Replacements in a minibinder against a bacterial HD domain-containing protein

Target, a bacterial HD domain-containing protein: MNPEEIIDTFYAGSPALRALLLTHSSLVADKARQAAIRSGLDADLRFIHEAAMLHDIGIIHTNAPGILCEGAEPYIRHGVIGRDMLDSLGLHAHALVCERHTGSGLTAEDIISRNLPLPHRDLCPISIEEKAICYADKFFSKSGDPTKEKTLEQVRAEMARFGEMSLARFDAMHSIFGN

Starting binder: SLEAALRRMSREDLEELYEALSSDDDDANDDDVELLIMWYFYSNGLGADIATSAPSREEIREAAERVLRERR

Predicted starting complex, target first:
Amino acid sequence: MNPEEIIDTFYAGSPALRALLLTHSSLVADKARQAAIRSGLDADLRFIHEAAMLHDIGIIHTNAPGILCEGAEPYIRHGVIGRDMLDSLGLHAHALVCERHTGSGLTAEDIISRNLPLPHRDLCPISIEEKAICYADKFFSKSGDPTKEKTLEQVRAEMARFGEMSLARFDAMHSIFGN
Amino acid sequence: SLEAALRRMSREDLEELYEALSSDDDDANDDDVELLIMWYFYSNGLGADIATSAPSREEIREAAERVLRERR
Repeated sequence: MNPEEIIDTFYAGSPALRALLLTHSSLVADKARQAAIRSGLDADLRFIHEAAMLHDIGIIHTNAPGILCEGAEPYIRHGVIGRDMLDSLGLHAHALVCERHTGSGLTAEDIISRNLPLPHRDLCPISIEEKAICYADKFFSKSGDPTKEKTLEQVRAEMARFGEMSLARFDAMHSIFGN
Repeated sequence: SLEAALRRMSREDLEELYEALSSDDDDANDDDVELLIMWYFYSNGLGADIATSAPSREEIREAAERVLRERR
């Protein structure tokens, strides 16, 4: 499948946001594929490319003006929104990547205890492909210089802000995909 | 207003949010910063107060600083 054609269906009216999304998602896709290759695990690299390119497709419906998102939904919902968009196209495996990539994953306990506007179920990466994309995504931001790759130290510090379990989940992914 | 919402946040959470936003990061509106802001606002029942305004990291940091000084 061609992920850029799918993005064009939703982003035709938002060319600046489309450019930002493609820049970010291309970098995540490249890093996720390389991380999967370096792991030595038997991962579907074509699927990693497609799903990483689409993982943030839901941001167009969220309210984050600093990254050109002028929708109505809270930004934290972009993963579940992306899932709904891709499920409507029959892309159910790609949809799960969207839902499961936020932070190092969000557990049902995190969502309930923090009163987050998300479904009360685990939204954590499960497959090797889902984990590779979630891992790679932490190293790139859509704000500032979106082409700048964060250091491991910076990413670990960011994950630790969400608690010990968030950092532990990231460190587990790093043990698989890092050097 | 942003300050009115932050006055309703617990002092502990407001201090943690302020410290996190005051770290030396390169980006003002990083994705992770947006998630962190949602994390603290929603846990304090303040999600609706920022959902439509979407204030920047710097706006929140400055407002938090002012509210913390008022509470001394």

All structures and binding effects below were computed, not measured.

Trial 1 made p.Asp32Met and p.Glu34Met in the starting binder. Asp32 had formed a salt bridge with the target's Lys150 but lay against its like-charged Glu158, while Glu34 had touched the target's Tyr75. The pair seemed to enhance predicted affinity greatly, and the variant became the current lead. Met32 packed against the target's Glu158, Met159 and Phe162, and Met34 against Ala64, Ile67 and Tyr75. Removing a repulsion and covering nonpolar surface probably outweighed the lost salt bridge, though neither replacement was tested alone.

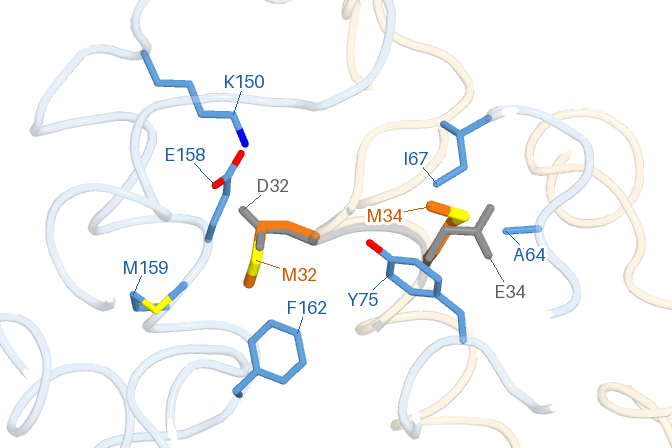
p.Asp32Met and p.Glu34Met, old side chains in gray and new in orange, with target residues including Tyr75, Glu158 and Phe162 in blue. The close-ups each come from a single predicted structure, whose polar contacts are dashed; the discussion ignores those that don't recur across predictions.

Trial 2 combined p.Asp31Trp and p.Trp39Val. Asp31 had touched the target's Tyr75 and paired with its Lys142, close to the like-charged Asp56. Trp39 had rested on the target's Leu106, Asp110, Arg114, Leu116 and Phe162. For this variant, modelled binding deteriorated sharply, and it was dropped. No reliable bound arrangement emerged, so new contacts could not be read. Valine may have been too small for the indole's patch, or tryptophan too bulky at position 31.

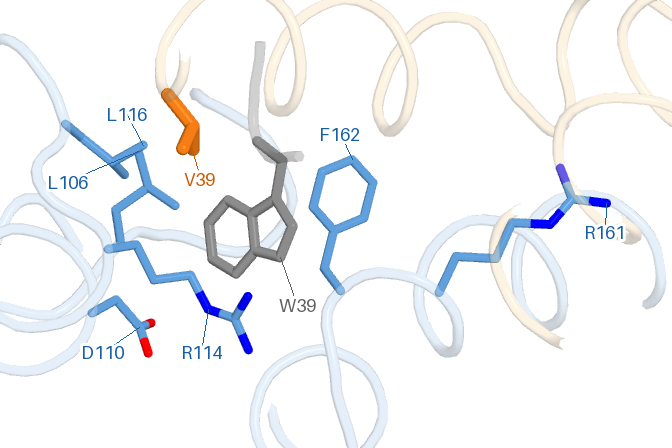
p.Trp39Val laid onto the earlier design's pose, with target Leu106, Arg114, Leu116 and Phe162.

Trial 3 introduced p.Leu35Gln and p.Met38Val in the binder's third helix. Leu35 had sat against the target's Tyr75, Ile76, Thr102 and Phe162, and Met38 against Pro74, Tyr75 and Ile76. For the binder carrying both, predicted association was strongly disfavored relative to the current lead, which stayed. Gln35 kept only Tyr75, while Val38 touched the target's Pro74, Ile76 and Pro117. A polar amide probably suited leucine's largely hydrophobic site poorly, and valine may also have weakened the helix.

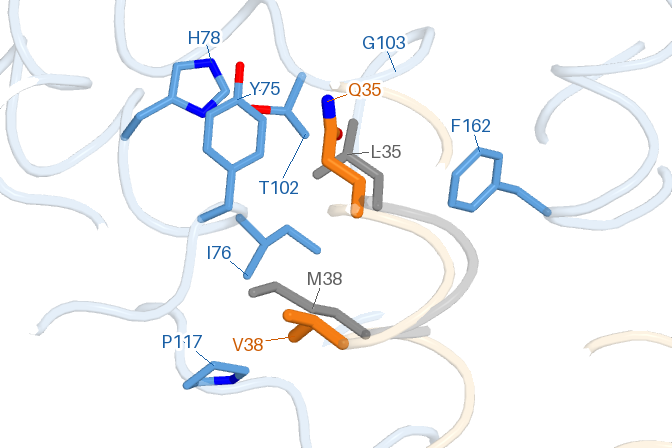
p.Leu35Gln and p.Met38Val with target Tyr75, Ile76, Thr102 and Phe162.

Trial 4 looked at p.Asp27Glu, p.Met32Arg and p.Ala51Gly. Asp27 had hydrogen-bonded to the target's Ser143, Met32 had covered its Glu158, Met159 and Phe162, and Ala51 had grazed its Asn63. The predicted call was reduced binding, so none was kept. Glu27 bonded to the backbone of the target's Gly144, and Gly51 made no lasting contact. Arg32 reached the target's Asp137 backbone but lost Met159 and Phe162 and approached the positive Lys138 and Lys150. With acidic and basic groups both nearby, this site may prefer an uncharged side chain.

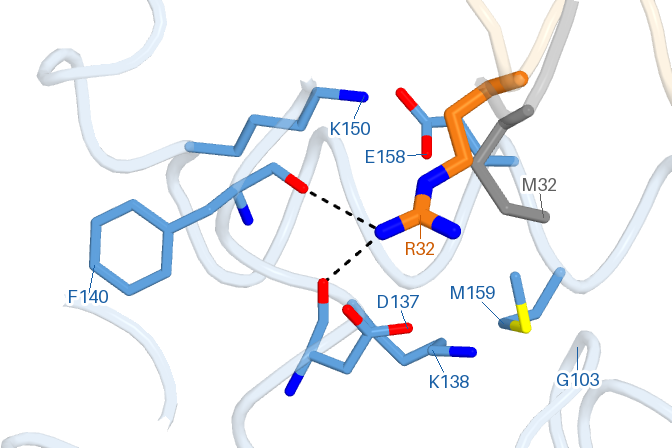
p.Met32Arg with target Asp137, Lys138, Lys150 and Glu158.

Trial 5 comprised p.Asn29Gln, p.Leu35Met and p.Leu36Tyr. Asn29 had touched the target's Gly66 and made a backbone hydrogen bond to Ser143. Leu35 had occupied the site between the target's Ile76 and Phe162, and Leu36 had leaned on Arg161 and Phe162. The set was evaluated for its effect on binding, and the computed call was very unfavorable, leaving the current lead in place. Gln29 lost Gly66 and the binder's Met38 lost Tyr75, but Met35 and Tyr36 kept their predecessors' partners. These small shifts did not explain so large a drop.

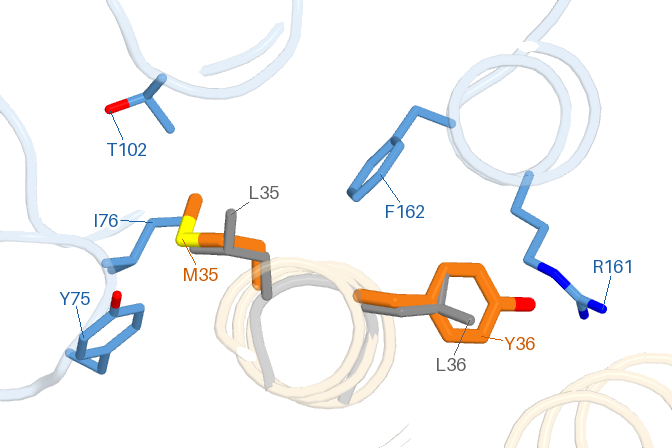
p.Leu35Met and p.Leu36Tyr with target Ile76, Arg161 and Phe162.

Trial 6 tested p.Asn29Leu alone, at the loop residue that had met the target's Gly66 and Ser143. The replacement seemed to diminish predicted affinity and was discarded. Leu29 kept the backbone bond to Ser143 but, like glutamine, lost Gly66. Asparagine's short polar side chain may suit the turn into the third helix better than a longer one does.

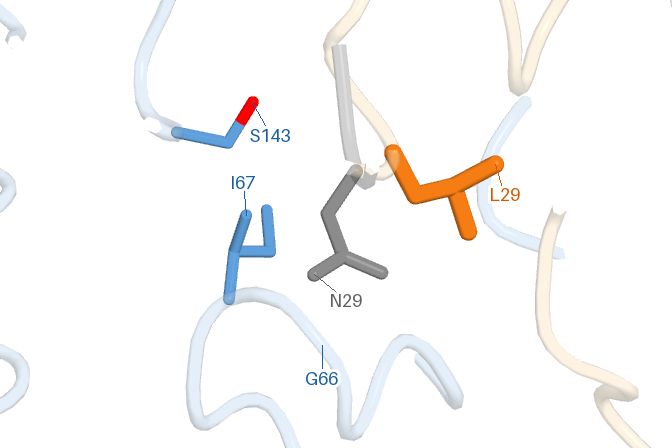
p.Asn29Leu with target Gly66, Ile67 and Ser143.

Trial 7 brought together p.Ala20Trp, p.Asn29His and p.Ser43Tyr. Ala20 had touched the target's Arg161, Asn29 its Gly66 and Ser143, and Ser43 had packed on its Arg114, with a hydrogen bond between their backbones. For this variant, predicted binding deteriorated greatly, and it was set aside. Trp20 and Tyr43 found no new partners. His29 lay on the target's Ser141 and Ser143 without the backbone bond, and the binder's Met34 lost Ala64 and Ile67. The added bulk may have disturbed the fit, but no single ring could be blamed.

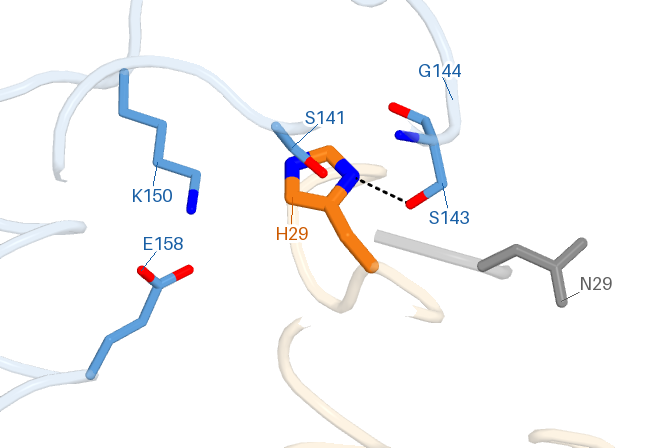
p.Asn29His, with the old binder laid onto the new pose, near target Ser141, Ser143 and Lys150.

Trial 8 made p.Ser43Ala, at the end of the third helix, where serine had met the target's Arg114. For the binder carrying it, modelled association was favored over the current lead, which it replaced. Ala43 kept the same contacts, while the binder's Trp39 gained a backbone hydrogen bond to Arg114 and lost Leu106. That bond had also appeared in trial 7, so it was no sufficient explanation. Alanine may have steadied the helix without adding bulk.

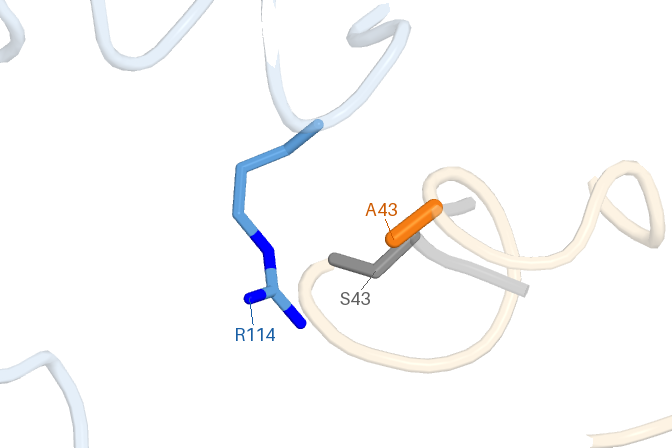
p.Ser43Ala with target Arg114.

Trial 9 looked at p.Ala20Gly, p.Ile50Val and p.Ser53Asn. Ala20 now only brushed the target's Arg161, and the other residues had no consistent partner. The predicted call was essentially no change in binding, and the current lead was retained. Gly20 still brushed Arg161, while Val50 and Asn53 stayed clear of the target. These positions probably had little to lose.

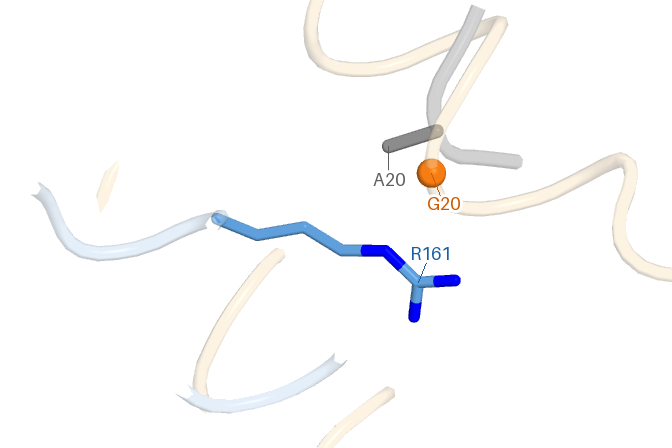
p.Ala20Gly with target Arg161.

Trial 10 tested p.Asp31Gly. Asp31 had packed against and hydrogen-bonded to the target's Tyr75 and formed a salt bridge with its Lys142. The effect on binding was evaluated, and the computed call was neutral, so the replacement was not adopted. Gly31 made only glancing contact with the target's Tyr75 and Ser141. The aspartate's bonds apparently added little overall, perhaps offset by the cost of placing a charge near the target's Asp56.

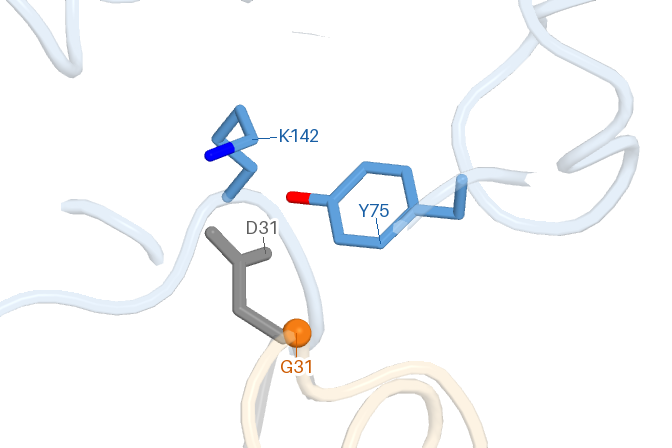
p.Asp31Gly with target Tyr75 and Lys142.

Trial 11 combined p.Asp25Glu, p.Leu35Pro and p.Ala43Arg. Asp25 had skimmed the target's Gln154, Leu35 had contacted its Tyr75, Ile76, Thr102 and Phe162, and Ala43 had met its Arg114. Together they seemed to diminish predicted affinity severely and were dropped. Glu25 still only skimmed Gln154, Pro35 lost Thr102, and the binder's Asp27 let go of Ser141 and Ser143. Proline probably strained the helix, and Arg43 put a positive charge beside the target's Arg114. Either could have caused the loss.

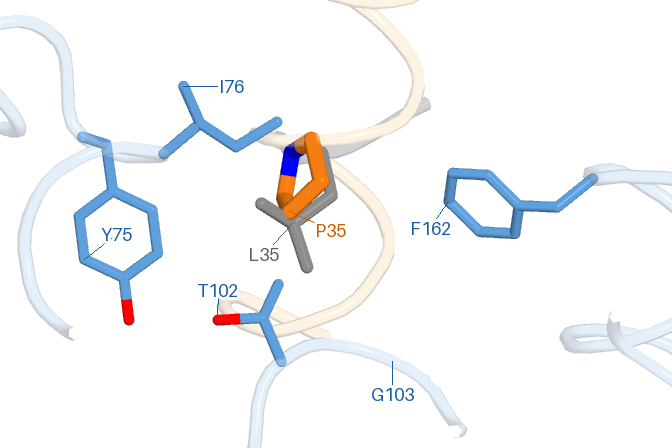
p.Leu35Pro with target Tyr75, Ile76, Thr102 and Phe162.

Trial 12 isolated p.Ala20Gly, where alanine had lightly touched the target's Arg161. For this variant, predicted binding persisted about unchanged, and the current lead stood. Gly20 kept that light touch. Contacts from the binder's Met34, Leu35 and Tyr42 to the target's Ile67, Tyr75 and Asn115, respectively, lapsed without evident cost, suggesting they were marginal.

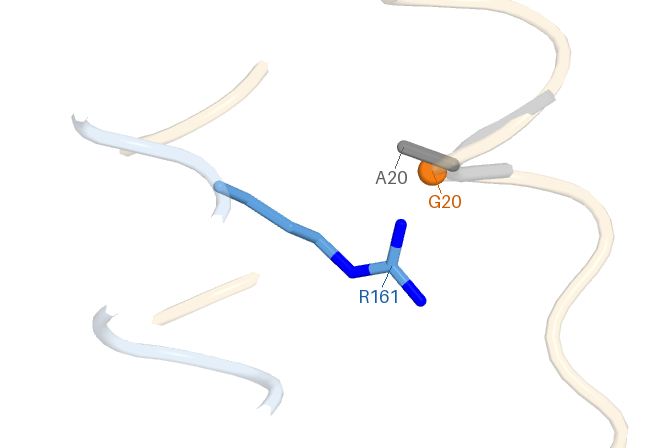
p.Ala20Gly with target Arg161.

Trial 13 isolated p.Ser53Asn, in a binder loop where serine had no stable target contact. For the binder carrying it, computed association was on par with the current lead, which was kept. Asn53 found no partner either, and the binder's Asp27 lost a hydrogen bond to the target's Ser141. Exchanging small polar residues away from the target probably mattered little.

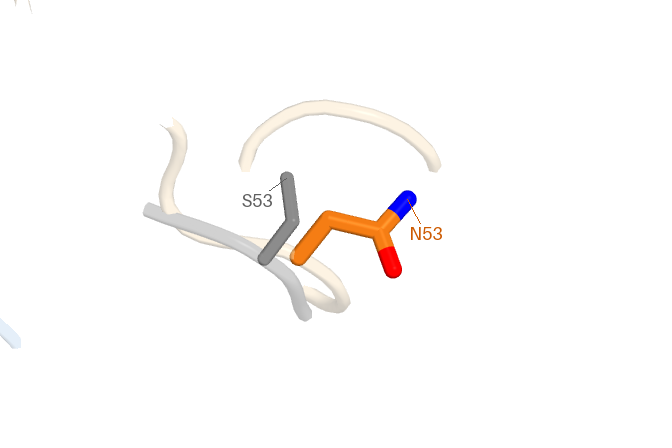
p.Ser53Asn, with no target residue close enough to be drawn.

Trial 14 looked at p.Asp30Phe, p.Met38Ala and p.Thr52Ala. Asp30 had bonded to the target's Ser141 and Ser143 and paired with Lys150, close to the like-charged Glu158. Met38 had covered the target's Pro74, Tyr75 and Ile76, and Thr52 had no regular partner. The predicted call was enhanced binding, and this variant became the current lead. Phe30 packed against the target's Ala64, Ile67, Tyr75 and Ser143, with a backbone bond to Ser141. Ala38 kept only Ile76, and Ala52 made a backbone bond to the target's Asn63. The binder's Asp27 switched to Lys148 and Lys150, and its Asn29 bonded to the Lys138 backbone. Trading a repelled charge for aromatic packing was a plausible cause, though the replacements were not separated.

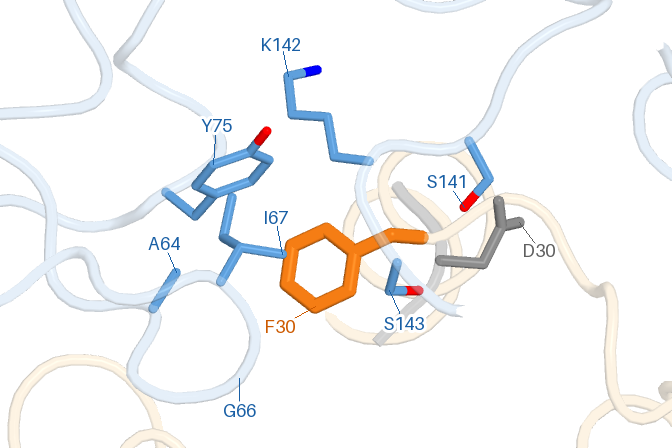
p.Asp30Phe with target Ala64, Ile67, Tyr75 and Ser143.

Trial 15 comprised p.Glu16Arg, p.Phe30Asp and p.Ala51Glu. Glu16 had no steady partner, Phe30 had covered the target's Ala64, Ile67 and Tyr75, and Ala51 had met its Asn63 and Pro74. The set was evaluated for binding, and the modelled call was unfavorable, so it was not carried forward. Arg16 stayed off the target, and Glu51 kept alanine's contacts. Asp30 returned to the target's Lys150 and Glu158, and the binder's Asp27 and Asn29 lost their new bonds. Losing the ring was the likeliest cause.

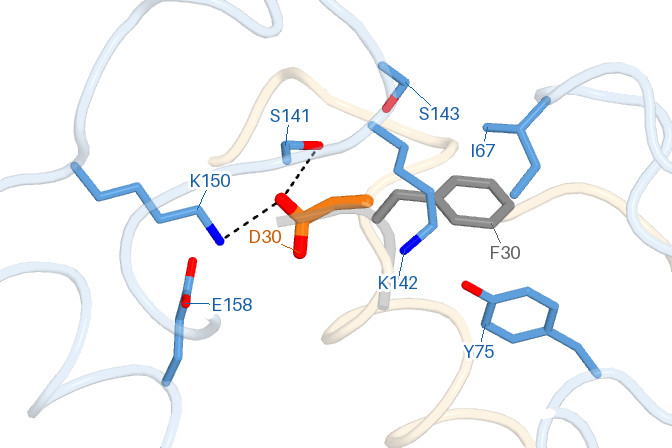
p.Phe30Asp with target Ile67, Tyr75, Lys150 and Glu158.

Trial 16 joined p.Phe30Asp with p.Asp31Gly and p.Ser53Asn. Phe30 had lain on the target's Ala64, Ile67 and Tyr75, Asp31 had bonded to its Tyr75 and Lys142, and Ser53 had grazed its Asn63. The combination seemed to diminish predicted affinity and was discarded. Asp30 again sat near the target's Glu158, the binder's loop contacts reverted, and Gly31 and Asn53 made only faint contact. Since those last replacements had each been neutral on an earlier lead, the result again pointed to position 30.

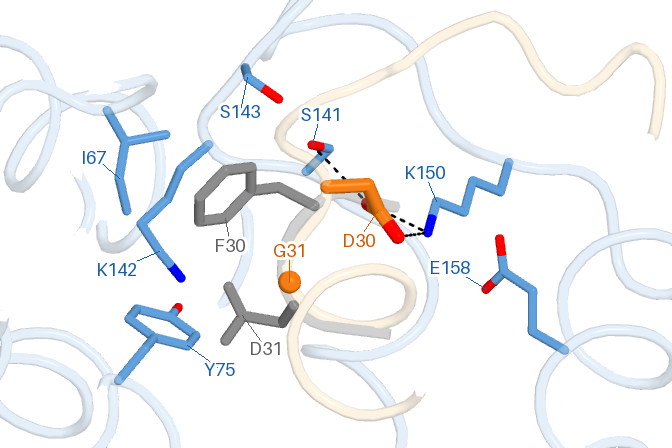
p.Phe30Asp and p.Asp31Gly with target Tyr75, Lys142, Lys150 and Glu158.

Trial 17 made p.Glu58Phe in the binder's last helix, where glutamate had no lasting target contact. For this variant, predicted binding remained about the same, and it was not kept. Phe58 did not engage the target either, so the ring presumably had nothing there to pack against.

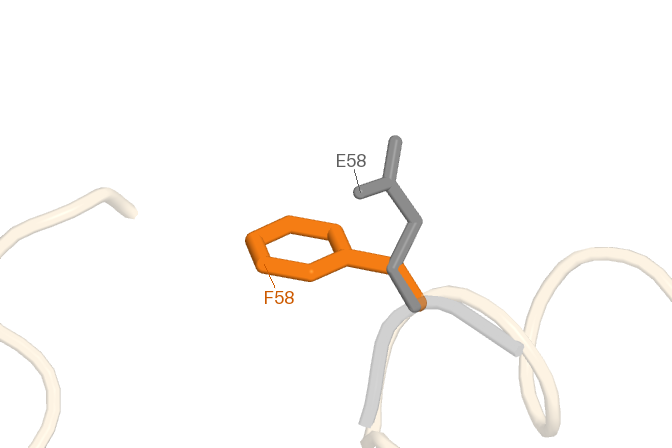
p.Glu58Phe, with no target residue close enough to be drawn.

The best design was that of trial 14, carrying p.Asp30Phe, p.Asp32Met, p.Glu34Met, p.Met38Ala, p.Ser43Ala and p.Thr52Ala. Its interface was modelled with confidence, and its predicted binding was far better than that of the starting binder.

Final binder: SLEAALRRMSREDLEELYEALSSDDDDANFDMVMLLIAWYFYANGLGADIAASAPSREEIREAAERVLRERR

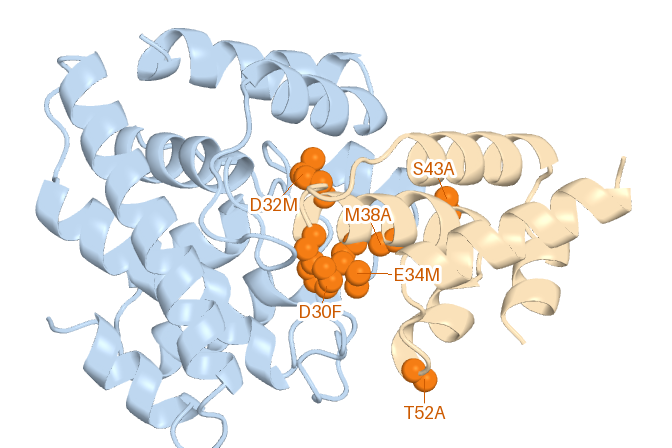
The whole final complex, target in pale blue and binder in pale orange, with side chains that differ from the start as orange spheres.

The predictions favored a largely hydrophobic third helix on the binder. They favored phenylalanine at 30 against the target's Ala64, Ile67 and Tyr75, methionine at 32 against Met159 and Phe162, and methionine at 34 against Tyr75. The binder's Leu35, Leu36 and Trp39 surrounded the target's Phe162, with Trp39 also covering Arg114 and Leu116. Every variant that altered them was predicted to bind far worse, although none was changed alone. Alanine was favored at 43 and sufficed at 38, and asparagine was best kept at 29, in a polar loop whose Asp27 met the target's Lys148.

The predictions argued against charge at binder positions 30 and 32 near the target's Glu158, even when it brought a salt bridge. With less certainty, they disfavored polar residues or proline at 35, a small residue at 39, and bulk or positive charge at 43. Glycine at 20 or 31 and the replacements tried at 50, 53 and 58 offered no predicted gain.